Student: Which surface does this nanobody cover on its target, the MHD domain of human AP-4 complex subunit mu-1?

The target sequence is KNEVFLDVVERLSVLIASNGSLLKVDVQGEIRLKSFLPSGSEMRIGLTEEFCVGKSELRGYGPGIRVDEVSFHSSVNLDEFESHRILRLQPPQGELTVMRYQLSDDLPSPLPFRLFPSVQWDRGSGRLQVYLKLRCDLLSKSQALNVRLHLPLPRGVVSLSQELSSPEQKAELAEGALRWDLPRVQGGSQLSGLFQMDVPGPPGPPSHGLSTSASPLGLGPASLSFELPRHTCSGLQVRFLRLAFRPCGNANPHKWVRHLSHSDAYVIR

The starting nanobody is EVQLVESGGGVVQPGGSLRLSCVASRIIEDIDPMAWYRQTPGNQRDWLATITIDGLTTYADSVKGRFTVSRDNAKNTVYLQMNSLRPEDTALYYCRDNINDYWGQGTLVTVSS

The predicted pose of the binder on its target:
């Protein structure tokens, strides 16, 4: 009641090679509005002033905040967008996606996670050992929530023993895959798990990677899911949210602005 | 490209203890995990224990509770503390860089009265 919620939400998808190289990156962003304001209110949303649109080669002169493409809801007035990065609209009751944007080349900051796998099959026992180190490259004050790693396993795995680097982690076999849950991961930290499994058939050679080409490993690719509160991959932020006050009958409205990133397809080969 | 050198083997009575060492020729921060194996004549090498750079460990059932693996990364060294030794523990003991499949030359442990 007499409130407005403004969310900047980004979905991060990546494809990372076994050597750590970033093969693909995609960020899909939205600015979402939910309004319970009286009819006729006018809203001004100020975005990061150094915000530029265009591919990286075209952005050689630009400031630090870049996206490839943007689109706006038809109700948004863009008269002040090029000059001041301001969006104007009269918000409808309820929900509206004000702006969508996309970025697919350079991110302004490091990727949130890097995985360092070590895979050994023991020829004498048929034992598969998988050691996973997960490094969180967020700033030390930032935190990732509900982190889950999913790792497809060779067919026929029937047992799992595990040693995990902290007691709040959990891991299990789930429908042909290893599921490793890390509810809270602090920026700058590294977490790990040592997993041991019995597999049928002959062992393969030791490997630094998860994915197999001509190898009989049958592991991976791994995928991560996570949420990053108070975070944008693009660096885009809402600088202000201003409302036209009506005389008489309007109290100061409550304004809630939130930035959130989460994984979409975060894949590690 | 890594050389591993085991030491600390010897002759000990049943119920005794030994501590084996494995020193790597280069910084072992990238050698992860490391493992201990043993071999009796005419048999395959048996896995005993694995340790990771951050201290996670796992053990074969035959030695769990009696053997402890540890590492000192500053000294590029992995240790195997063997307690309550039995005659069947008599073997040539090897350390291994699991990722790069490098083995040491082994150190002999003999448990006999």

Tutor: It covers mostly strands, including target residues S118, Q120, R127, Q129, Y131, K133, L194 and Q196. Both chains are numbered sequentially, without an antibody numbering scheme. All structures here are predicted, and every effect on binding is a computed judgement of the modelled interface, not a measurement.

Student: What do T58->Y in the binder's CDR2 and N100->S in CDR3 do?

Tutor: Computed binding goes down sharply. T58 rests against target L194, while N100 only grazes target H208. Tyrosine may be too bulky there, but the variant has no reliable pose to show it.

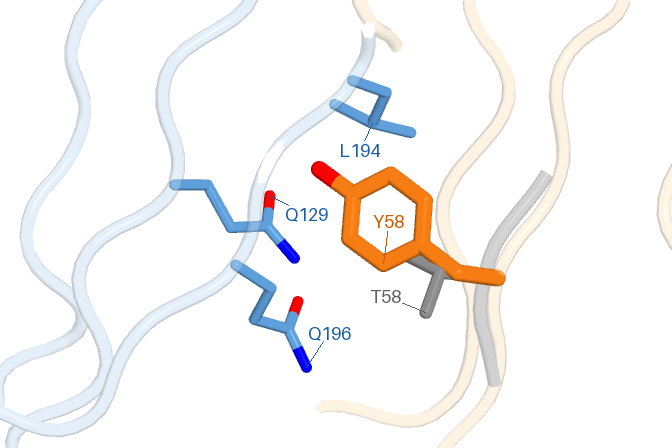
T58->Y is overlaid on the earlier pose near Q129, L194 and Q196, with the old side chain gray, the new orange and target residues blue. Only one of the repeated predictions is pictured each time, with dashes for its possible hydrogen bonds; only those that persist from model to model count as bonds in the text.

Student: And L56->V in CDR2 with N98->H in CDR3?

Tutor: The pair ranks far below the incumbent, the best design so far. Binder L56 lies across target E163, S192, G193 and L194, and N98 meets target Q120. Valine may fall short of that patch, though the new placement is uncertain.

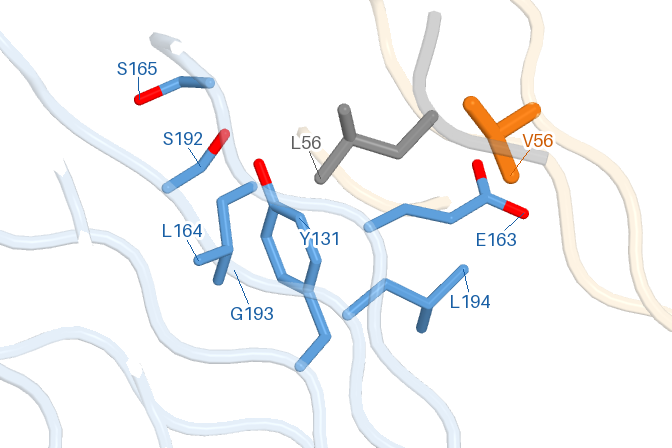
L56->V is shown beside target E163, S192, G193 and L194.

Student: What about L56->N and N98->L?

Tutor: That variant underperforms badly in silico, with no trustworthy pose. It puts a polar amide on leucine's patch and removes one beside target Q120. Either change could hurt.

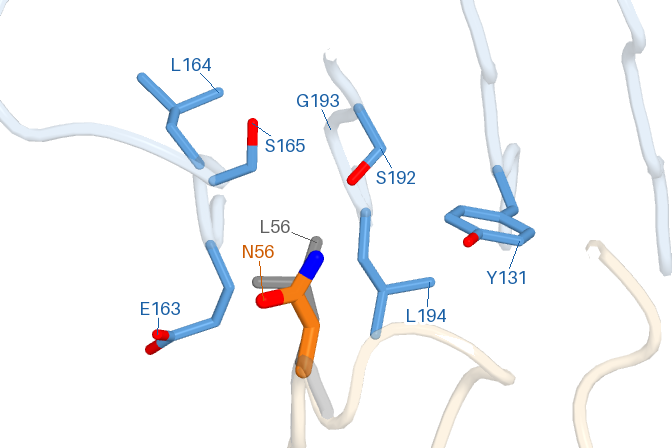
L56->N is overlaid on the earlier pose near target E163, S192 and L194.

Student: Suppose CDR2 takes D54->S and L56->F.

Tutor: It ranks much lower. Binder D54 hydrogen-bonds to target Y131 and S192. Serine might not reach them, and a rigid ring might not fit where leucine does, but the docking is too doubtful to tell.

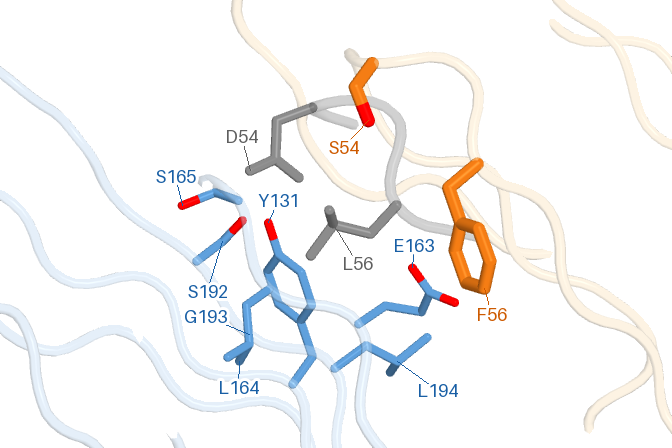
L56->F and D54->S are shown with target Y131, S192 and L194.

Student: How does P33->T in CDR1 fare with N98->L?

Tutor: Computed binding falls steeply. Threonine keeps proline's contact with target Y131 and adds a hydrogen bond, while L98 leaves Q120 for S118 and a backbone hydrogen bond to H208. The pose shifts, and binder D61 gains a salt bridge to target R127. However, D32 stops leaning on Y131, D54 loses its bond to it, and framework W47 leaves R127. The gains apparently cannot offset those losses.

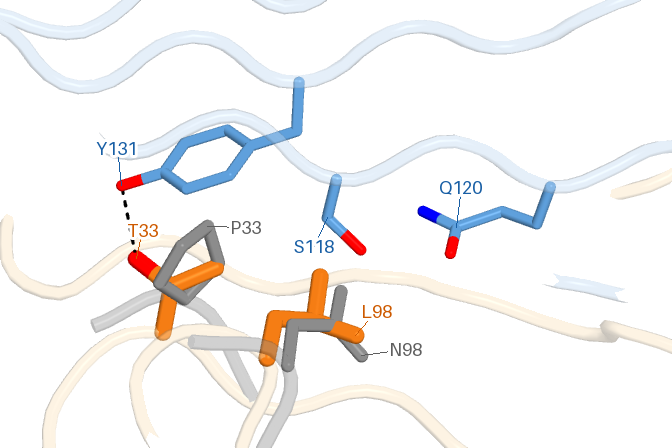
N98->L and P33->T appear near target S118, Q120 and Y131, with the old binder overlaid on the new pose.

Student: What happens with D32->T in CDR1 and T50->M in CDR2?

Tutor: The ranking drops a long way. Binder D32 touches and hydrogen-bonds to target Y131 and forms a salt bridge with K133, whereas uncharged threonine holds no steady contact. Methionine still touches target Q129 but lacks the hydroxyl that bonds T50 to it. The binder shifts, with T58 taking up a bond to Q129 and D54 losing Y131.

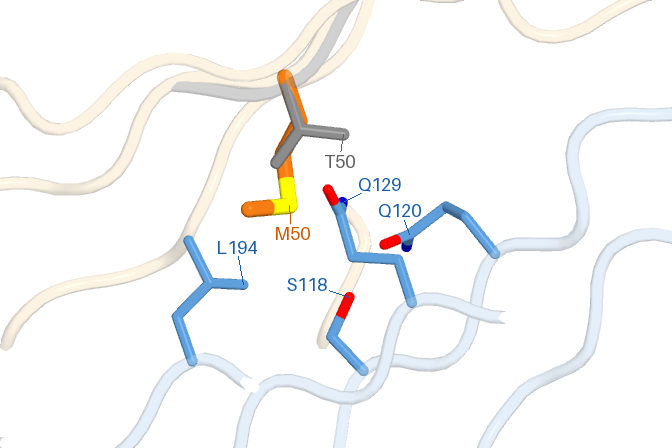
T50->M appears near target Q129 and L194, with the old binder overlaid on the new pose.

Student: D32->E and D54->E both keep the charge. How do they do?

Tutor: They underperform heavily in silico. Binder E54 preserves the hydrogen bonds to target Y131 and S192 and adds contact with Y131, but E32 has no lasting partner. Position 32 is thus the likelier culprit, suggesting that length matters as well as charge.

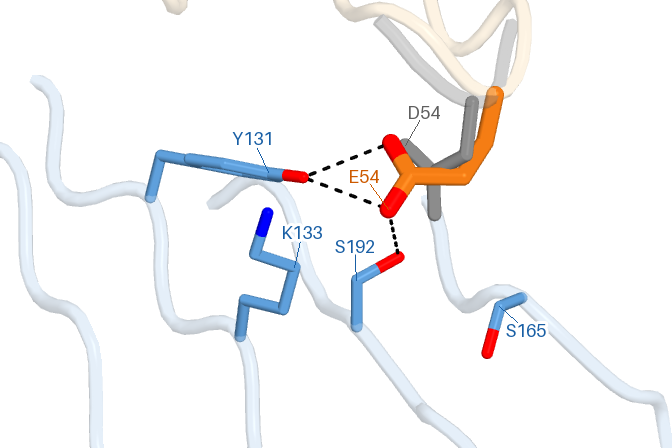
D54->E is shown with target Y131, K133 and S192.

Student: And T50->S with L56->I?

Tutor: Computed binding goes far down, and no dependable pose emerges. Serine keeps the hydroxyl that could serve target Q129 but drops a methyl, while isoleucine branches closer to the backbone than leucine. Exact shape may matter at either site.

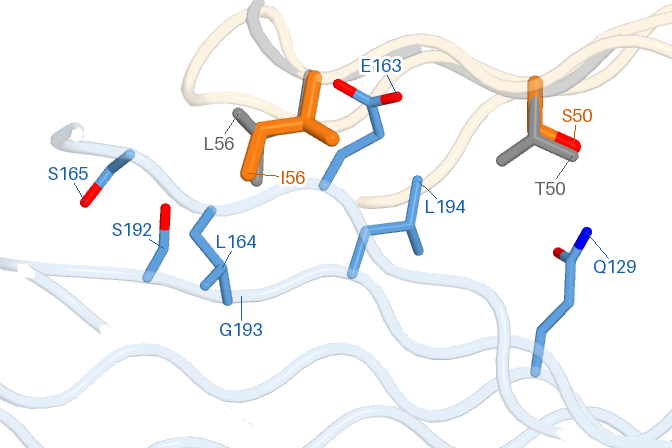
L56->I and T50->S are overlaid on the earlier pose near target Q129, E163 and L194.

Student: What of D32->E with T58->R?

Tutor: This ranks far lower, with an unsettled placement. It lengthens the acid facing target K133 again and puts a long, charged side chain by target L194. Their effects cannot be separated.

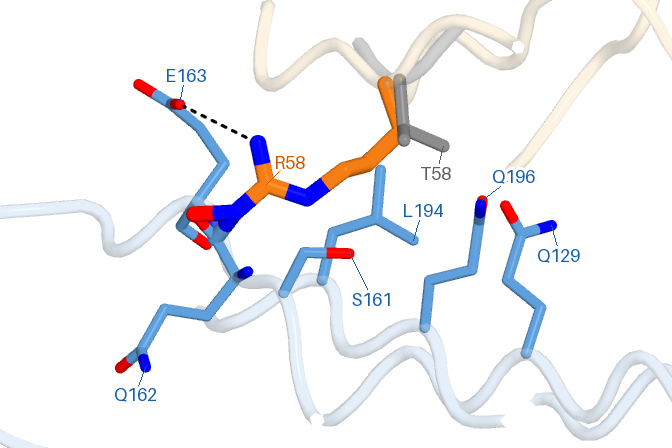
T58->R is shown near target E163, L194 and Q196.

Student: How about L56->W, plus D101->L in CDR3?

Tutor: The incumbent outperforms it widely in silico. Binder D101 only brushes target P206, so suspicion falls on tryptophan fitting poorly around G193 and L194. Without a credible pose, that remains an inference.

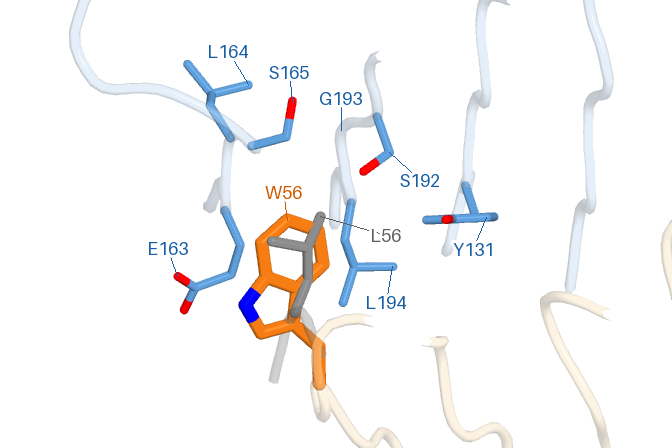
L56->W is shown beside target E163, S192, G193 and L194.

Student: What do T50->E and T58->N give?

Tutor: Computed binding is much reduced, and the model cannot place the binder firmly. A longer acid replaces the hydroxyl at target Q129, and an amide replaces threonine against hydrophobic L194. Both could be mismatches.

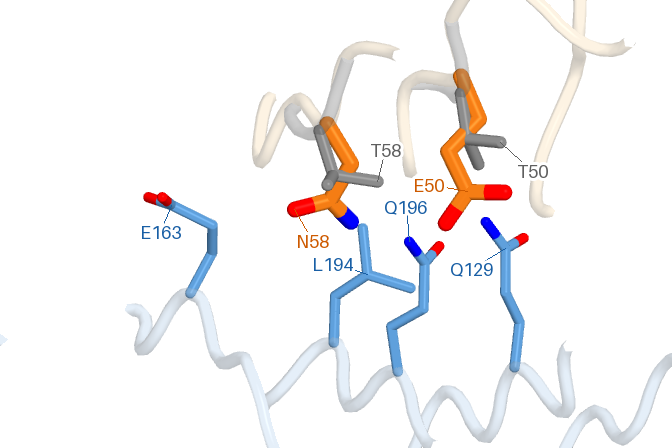
T58->N and T50->E are overlaid on the earlier pose near target Q129, L194 and Q196.

Student: And T58->A with N98->D?

Tutor: This variant ranks higher and becomes the incumbent. Binder A58 touches target Q196 instead of L194. D98 keeps the Q120 contact and adds a hydrogen bond to Q129, and framework Y37 gains one to target R127. A carboxylate is a good acceptor for glutamine's amide, and alanine may let the surfaces settle together, but neither substitution can take sole credit.

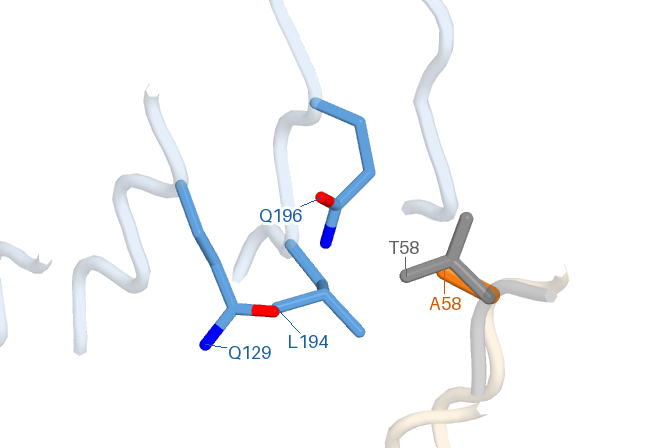
T58->A is shown with target Q129, L194 and Q196.

Student: On that background, what do D32->H and L56->V do?

Tutor: Computed binding drops sharply, leaving the pose in doubt. Histidine removes the negative charge paired with target K133, and valine shortens a side chain spanning target E163, S165 and S192 through L194. Either could explain it.

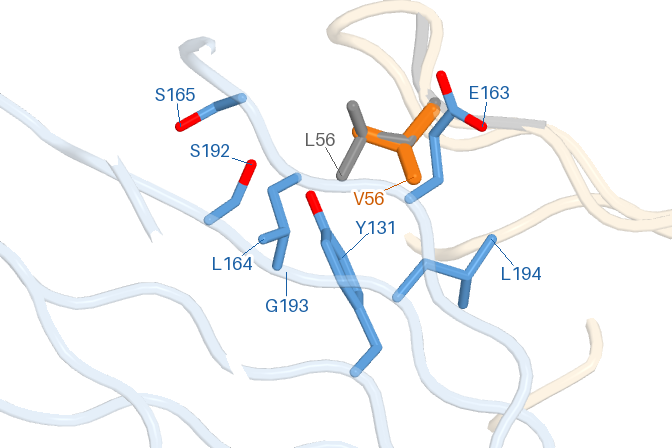
L56->V is overlaid on the earlier pose near target E163, S165 and L194.

Student: What about I28->T in CDR1 and I99->Q in CDR3?

Tutor: The variant outperforms the incumbent in silico and replaces it. Binder position 28 has no steady target contact either way. I99 simply rests against target S118, whereas glutamine hydrogen-bonds to it, plausibly a better match for a hydroxyl, though that substitution is not isolated. Binder L56 also reaches target L164, and D98 gains a backbone hydrogen bond to Q120, while Y37 loses its bond to Q120 and D54 its bond to Y131.

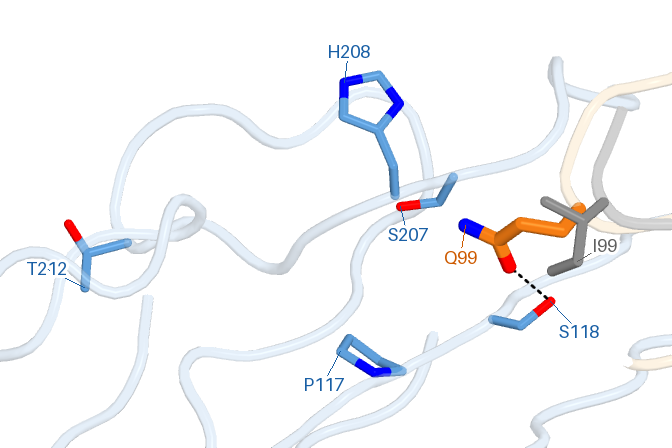
I99->Q is shown near target P117, S118 and H208.

Student: Which design is best overall?

Tutor: The one carrying I28->T, T58->A, N98->D and I99->Q. It ranks far above the start, and its predicted interface is confident.

Its sequence is EVQLVESGGGVVQPGGSLRLSCVASRITEDIDPMAWYRQTPGNQRDWLATITIDGLTAYADSVKGRFTVSRDNAKNTVYLQMNSLRPEDTALYYCRDDQNDYWGQGTLVTVSS

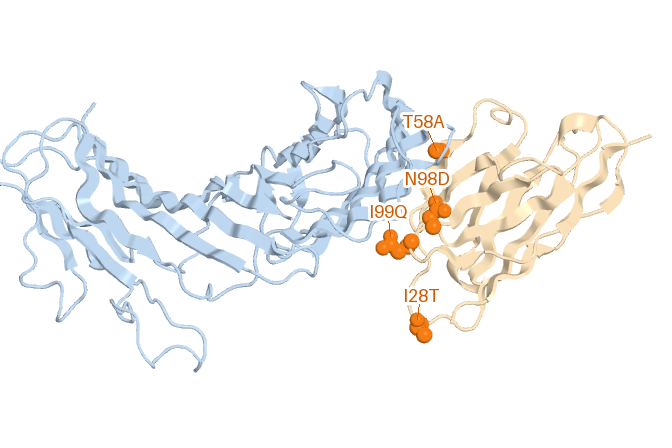
The final complex has the target in pale blue, the binder in pale orange and the substituted side chains as orange spheres.

Student: So what does this target want from a binder?

Tutor: The predictions favor a short acid at binder position 32 for target Y131 and K133, with P33 and T52 also against Y131. They favor leucine at 56 across target E163, L164 and S192 through L194, threonine at 50 for Q129, and an acid at 54 for S192. Binder Y37 and W47 meet target R127, and a small residue at 58 sits by Q196. In CDR3, polar side chains suit a polar surface: R96 bonds to target Q120, D98 to Q120 and Q129, and Q99 to S118.

The predictions argue against replacing binder D32, T50 or L56, even conservatively, and against enlarging position 58 or putting leucine or histidine at 98. Because every substitution comes paired with another, these preferences are inferred from patterns across variants.